User: The target is an HMA domain-containing protein from Bacteroidota.

Target sequence: MKLASFIAVLFFGLFTTSSTFAQTTAPSAIKYETIKVWGNCGMCKETIEGAAKKAGASTADWNEESKELKVSYPVKKTSSEKIQKKIAKSGYDTKDFIASDKAYNALHGCCKYDRKDAAVN

Starting nanobody, numbered sequentially: QVQLQESGGGVVGPGGSLRLACAFSGRTFSSYHMAWFRQTPGEERDFVAAITSSSSITSYGDFVEGRFTITRDNAKNTVNLQMNFLKPEDTADYYCAASLYFREDGRYEYWGQGTQVTVSS

In silico complex, binder last:
């Protein structure tokens, strides 16, 4: 009695059905946008990017030094205004949206950035 | 210079409806976010509703509970507040406001004169 060690001649079958069928319902056009978002630090980065993605952004990258959020999003799913509104709801002032004082004051102390001038004037 | 003029206030019984209007002039209306606030004597202004310049986002104060609807007509340079199921607690002066920034606090740049709404019990 001999167990042949069939280490798996796993012939993965030709996955060369590499011709992907074109989908007739392609996703909407993707828009790329840079949005100023006030914030301080790496904790702000995580919250800002998370809010953008929850609002429908496909990618989101906020730069702490420049205060610039780079987003991509399908225009049929969301918009710049929806993304900014979600971020402002989390307490972060944006180019076109000002966070409520309540949401700002609920941020942890290290996240209490210097607010946009319009927010305090 | 922006000018705002409210109309449509008046006296109505409980459960009644009123439609407020605000005429905007002096600058390009489609650049402005619009809001309604209300105030009773001795109290701070309360946020009622806001609408973005594109009409893509609306926001309401919690007390509205689905009873009011903000709309805008960029061809006529007007913003409206449809108020249904009015309660005595809705009695107040109602103010139209305009800003280049979307916000729910009372730090709007431009204000109308106000229109009185009285809901008699």
């Amino acid at each position: 009695m001999k167990l042949a060690s069939f280490i798996a001649v796993l012939f993965f079958g030709l996955f060369t059905t590499s011709s992907t069928f074109a989908q007739t319902t392609a996703p909407s056009a993707i828009k790329y946008e840079t949005i100023k978002v006030w914030g301080n630090c790496g904790m702000c980065k995580e919250t800002i990017e998370g809010a953008a993605k929850k609002a429908g952004a496909s990618t989101a990258d906020w730069n702490e030094e420049s205060k610039e959020l780079k987003v991509s999003y399908p225009v049929k799913k969301t918009s710049s205004e929806k993304i900014q509104k979600k971020i402002a709801k989390s307490g972060y002032d944006t180019k076109d949206f000002i966070a409520s004082d309540k949401a700002y004051n609920a941020l942890h102390g290290c996240c209490k950035y210097d607010r946009k001038d319009a927010a305090v004037n | 210079q922006v000018q705002l003029q409210e109309s449509g206030g008046g006296v109505v019984g409980p459960g009644g409806s009123l439609r407020l209007a605000c005429a905007f002039s002096g600058r390009t209306f489609s650049s402005y976010h619009m809001a309604w606030f209300r105030q009773t004597p001795g109290e701070e202004r309360d946020f009622v509703a806001a609408i973005t310049s594109s009409s893509s986002i609306t926001s309401y104060g919690d007390f509205v509970e689905g009873r009011f609807t903000i709309t805008r007509d960029n061809a006529k340079n007007t913003v409206n507040l449809q108020m249904n199921f009015l309660k005595p607690e809705d009695t107040a002066d109602y103010y139209c406001a305009a800003s280049l920034y979307f916000r729910e606090d009372g730090r709007y740049e431009y204000w109308g004169q106000g229109t009185q709404v009285t809901v008699s019990s």

Expert: All structures and binding effects here come from computation rather than measurement.

User: In the first round, which way do the binder replacements F102Y and R107F shift affinity?

Expert: Downward; predicted affinity drops sharply. In the starting design, our reference, F102 rests against target F97 and forms backbone-to-backbone hydrogen bonds with target D96 and I98. Binder R107 makes a salt bridge with target D101 and bonds to the backbone of target A119. The variant cannot be placed reliably. Phenylalanine cannot supply arginine's polar contacts, but either replacement could be responsible.

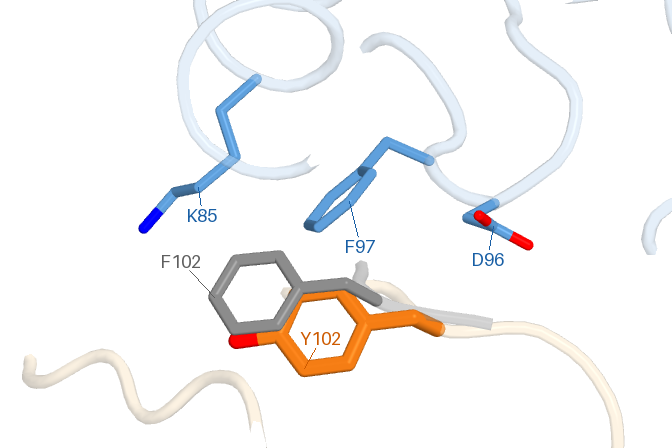
F102Y beside target K85, D96 and F97, with the old side chain gray, the new one orange and target residues blue. These views use one predicted model apiece and draw its polar contacts as dashes; the text goes by what most predictions agree on, which may be fewer bonds.

User: Does the S56D variant retain, exceed or fall short of the reference's binding?

Expert: It is predicted to retain it, so the reference stays. In CDR2, serine's hydrogen bond to target E81 gives way to a negative charge near that glutamate. The contacts do not explain why this is tolerated.

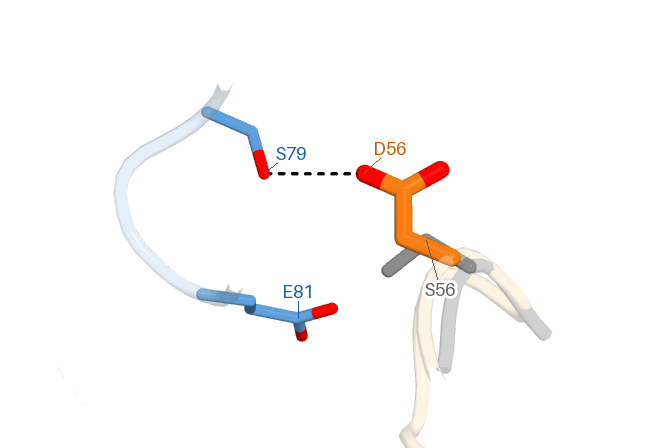
S56D beside target S79 and E81.

User: Does the nanobody bind better with I57P and F102Y?

Expert: No, much worse in the prediction, with no dependable binding arrangement. Binder I57 normally lies against target E81, K82 and K85, and proline may distort its loop. F102Y appears in both losses so far, but never alone, so its share is unclear.

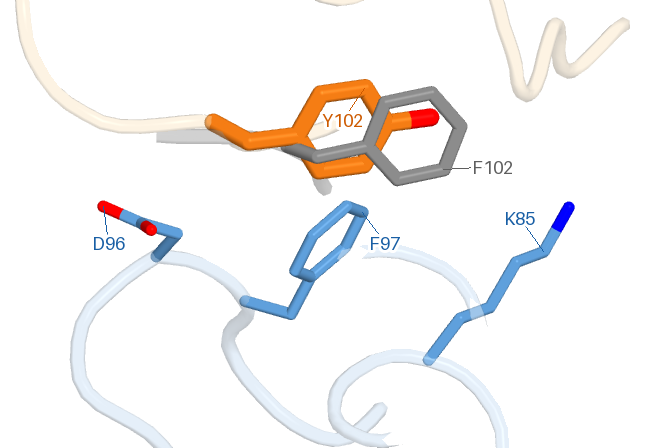
F102Y near target K85, D96 and F97.

User: Is S56D with I57V a gain or a loss for binding?

Expert: Seemingly a large predicted gain, and this becomes the reference. V57 keeps isoleucine's contacts with target E81, K82 and K85. D56 now hydrogen-bonds to target S79 and touches E81 despite their like charges. Since S56D alone changes little, I57V makes the difference, at least alongside D56. The smaller valine may let the loop settle more snugly.

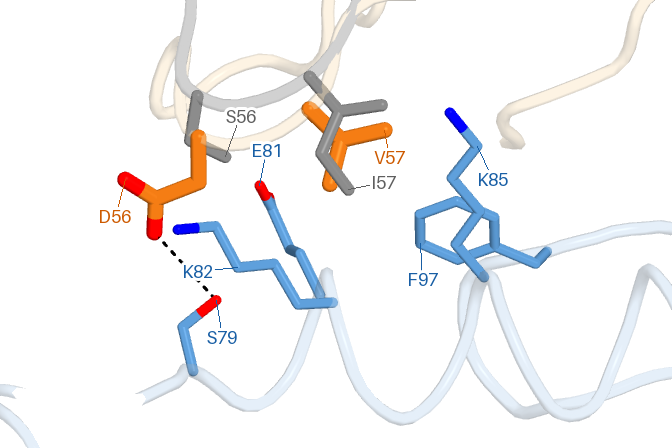
I57V and S56D with target S79, E81, K82, K85 and F97.

User: Does binding survive D56S and V57Y intact?

Expert: No, modelled binding weakens greatly, and the nanobody's placement becomes uncertain. The pair removes the aspartate that bonds to target S79 and puts a bulky ring where valine meets the target helix at E81, K82 and K85. Crowding is plausible, though this round cannot separate the replacements.

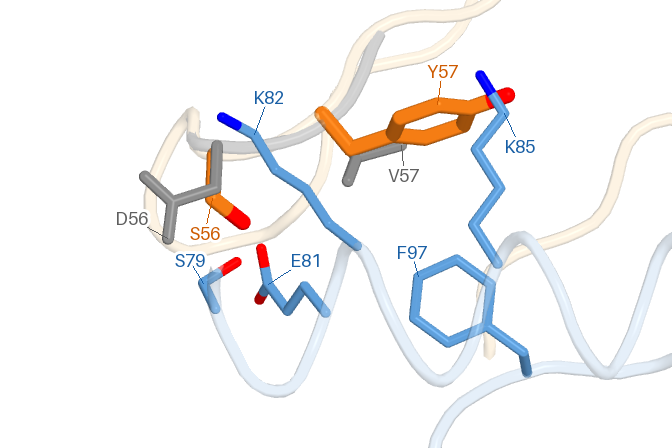
V57Y and D56S laid onto the earlier design's pose, with target S79, E81, K82, K85 and F97.

User: In which direction do S31D and S53K move affinity?

Expert: Upward; affinity is expected to rise, and both enter the reference. Binder S53 only grazes target E81, whereas K53 forms a salt bridge with target D96. Binder S54 also gains a backbone hydrogen bond to target E81. Position 31, in CDR1, has no lasting target contact before or after. The new charge pair is a plausible explanation, but neither replacement is tested alone.

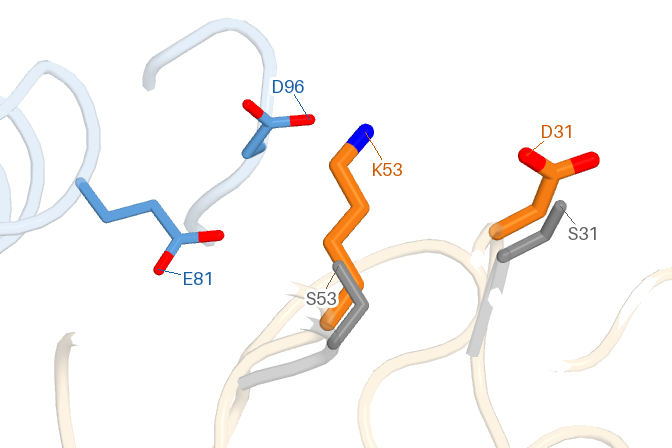
S53K and S31D with target E81 and D96.

User: With Y101W and F102L, does binding match, exceed or fall short of the reference?

Expert: It is computed to fall far short, and no trustworthy complex emerges. In the reference's CDR3, Y101 nestles against target D96, I98, K116 and A118, while F102 pairs with the target backbone and touches F97. Tryptophan may be too large, or leucine a poor substitute for a flat ring.

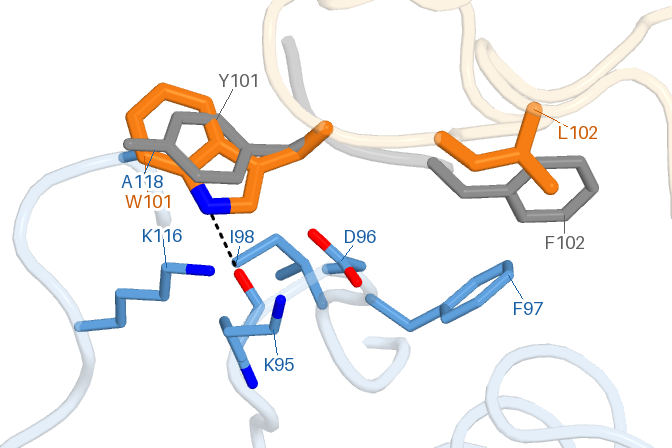
Y101W and F102L among target K95, D96, F97, I98, K116 and A118.

User: Is binding better with L100D?

Expert: No, predicted binding is about the same, and the reference keeps L100. Either side chain only brushes target D96, which probably explains why such different chemistry matters so little.

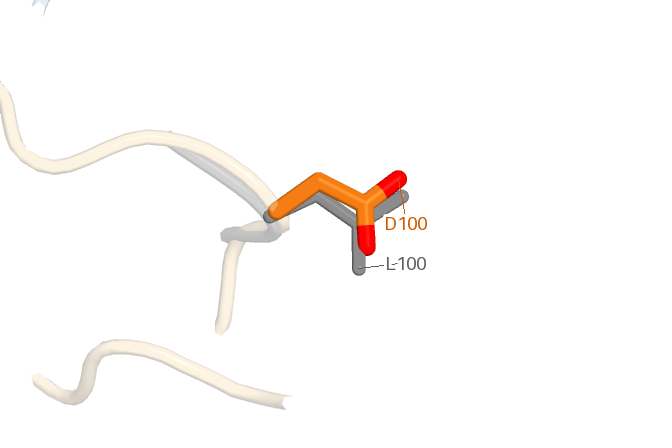
L100D, with no target residue close enough to draw.

User: Would you call T58W with Y101P a gain or a loss?

Expert: A heavy predicted loss, leaving no clear docking position. In the reference, T58 hydrogen-bonds through its backbone to target K85, and Y101 contacts target D96, I98, K116 and A118. Proline removes that broad ring and constrains the backbone beside binder F102, though tryptophan's bulk could also contribute.

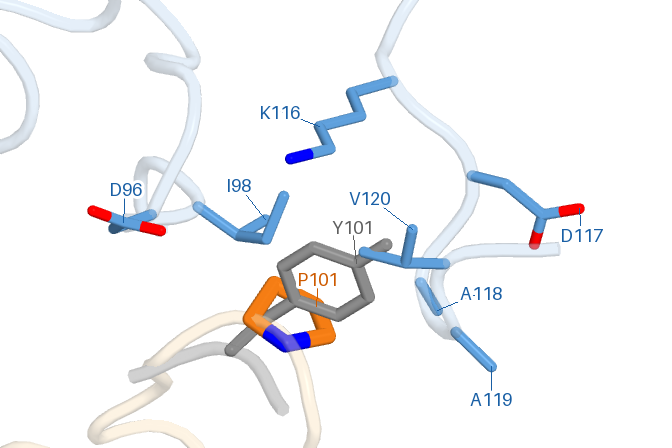
Y101P with target D96, I98, K116, D117, A118, A119 and V120.

User: Does binding come through T52P and D56I intact?

Expert: No, it is predicted to weaken severely, without a reliable bound structure. Binder T52 hydrogen-bonds to target E81 and touches F97, while binder D56 bonds to target S79. Neither new side chain can form hydrogen bonds, so lost polar contacts are a likely cause, and proline may also reshape CDR2.

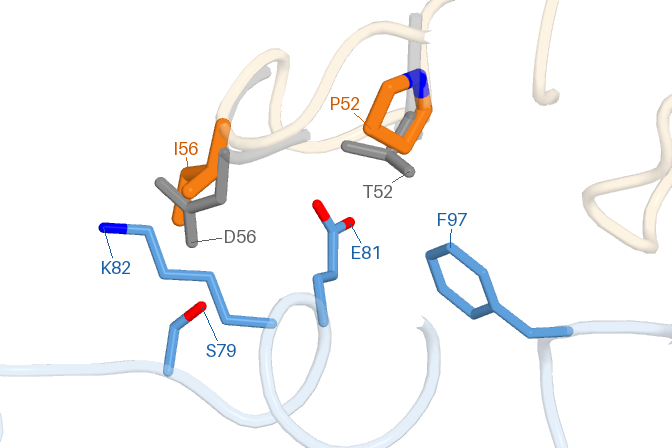
D56I and T52P beside target S79, E81, K82 and F97.

User: Which way does affinity go with V57K and T58D?

Expert: Downward; computed affinity falls steeply, and the bound arrangement is unresolved. Binder V57 fits against target E81, K82, K85 and F97, so lysine would bring a long, positive side chain near two target lysines. Binder T58 bonds to target K85 through its backbone, making the aspartate's effect harder to judge.

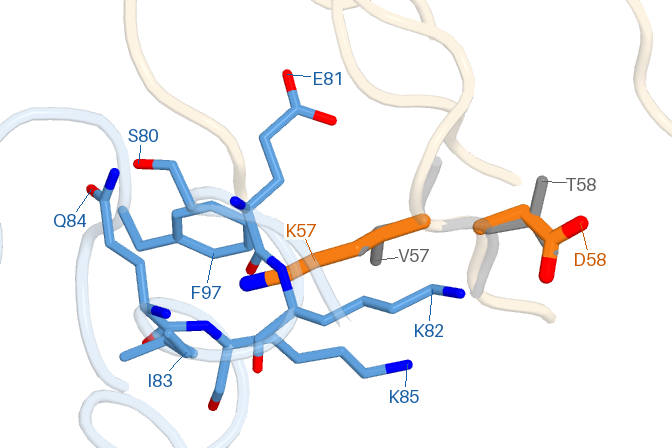
V57K and T58D laid onto the earlier design's pose, with target S80 through K85 and F97.

User: Does the variant with V57Y and Y101I keep, surpass or fall short of the reference's binding?

Expert: It falls far short in the prediction and finds no convincing fit. Both binder loops change: V57 grows beside the target helix, and Y101 loses the ring that meets target I98, K116 and A118. Either could spoil the match in shape.

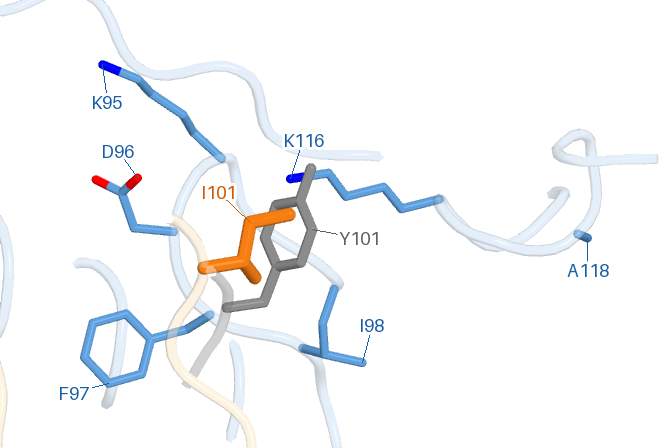
Y101I among target K95, D96, F97, I98, K116 and A118.

User: Does the nanobody bind better with V57Y alone?

Expert: No, modelled binding is much worse. This replacement alone is enough to leave the nanobody without a reliable placement. The space that valine occupies among target E81, K82, K85 and F97 seems to suit a compact hydrophobic group and to lack room for tyrosine.

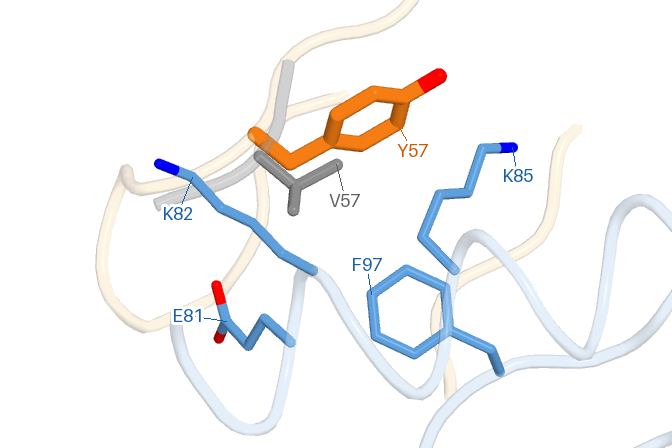
V57Y beside target E81, K82, K85 and F97.

User: In your view, is T52S a gain or a loss?

Expert: Seemingly a gain in predicted binding, and S52 joins the reference. Serine keeps the hydrogen bond to target E81 but gives up threonine's packing against E81 and F97. Binder D56 also eases off E81, while target K85 gains contact with binder F102 and a salt bridge with binder E104. Dropping a methyl group may let both loops reseat.

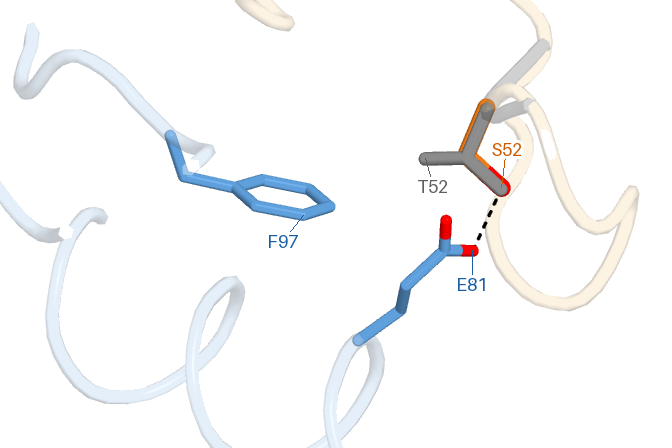
T52S beside target E81 and F97.

User: Does binding hold up under V57D and R103I?

Expert: No, it is expected to weaken drastically, and no well-defined complex results. Aspartate puts a charge where V57 meets target F97 and the helix, which may be costly to bury. Binder R103 leans on target I98 and hydrogen-bonds to the backbone of target A118 and A119, which isoleucine's side chain cannot do. Their separate effects are unknown.

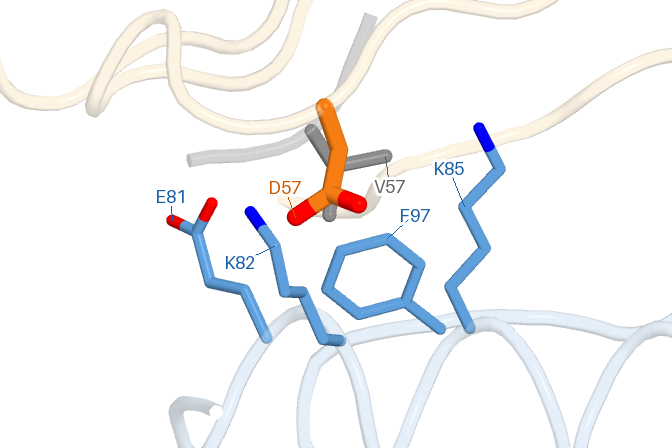
V57D beside target E81, K82, K85 and F97.

User: In which direction do L100A and R107Q shift affinity?

Expert: Downward; predicted affinity drops, and the reference stays. A100, like leucine, scarcely reaches target D96. Q107 loses arginine's salt bridge with target D101 and its bond to the A119 backbone, and binder Y101 and R103 lose contacts with target A118. Since position 100 tolerates aspartate, R107Q is the likelier cause, although it is not isolated.

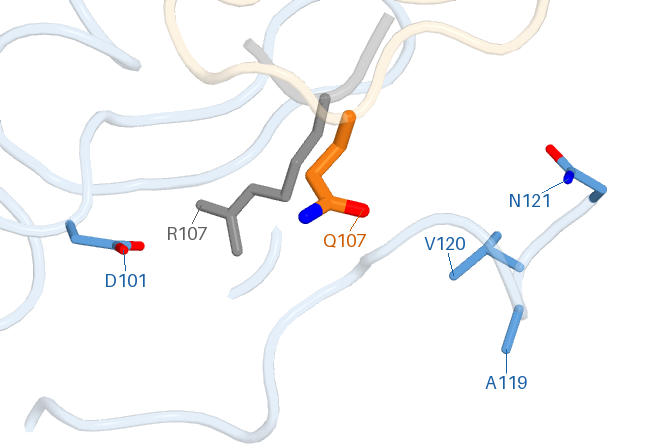
R107Q with target D101, A119, V120 and N121.

User: Which design is best overall?

Expert: The one carrying S31D, T52S, S53K, S56D and I57V. It is predicted to bind far better than the start, with a confidently modelled interface.

Final sequence: QVQLQESGGGVVGPGGSLRLACAFSGRTFSDYHMAWFRQTPGEERDFVAAISKSSDVTSYGDFVEGRFTITRDNAKNTVNLQMNFLKPEDTADYYCAASLYFREDGRYEYWGQGTQVTVSS

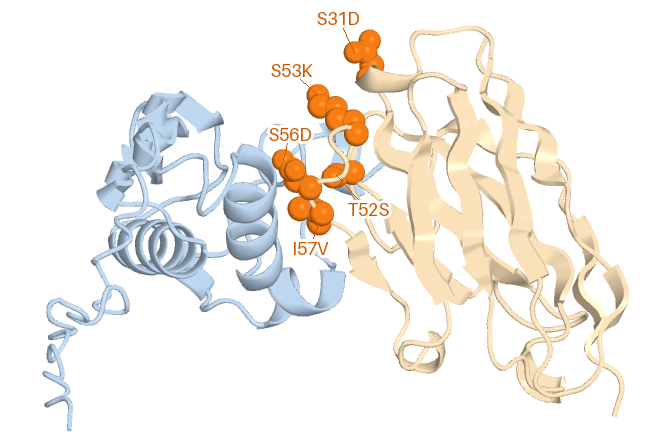
The whole final complex, with the target pale blue, the binder pale orange and side chains that differ from the start as orange spheres.

User: What does this target want from a binder?

Expert: The predictions favor compact CDR2 side chains against the target helix: valine at 57 for packing, and serines at 52 and 54 to hydrogen-bond with target E81. Binder K53 offers a positive charge to target D96, and D56 bonds to target S79, though it brings no gain alone.

In CDR3, the favored design keeps aromatic Y101 and F102 against the target's D96 to I98 stretch, with F102 pairing backbone to backbone. Binder R103 and R107 bond to the target backbone around A118 and A119, while salt bridges join R107 to target D101 and E104 to target K85. Binder positions 31 and 100 contribute little contact.

The clearest thing to avoid is a bulky ring at 57. On the weaker evidence of paired replacements, the predictions also disfavor charge at 57, proline at 52, 57 or 101, and replacing the aromatics at 101 and 102 or the arginines at 103 and 107.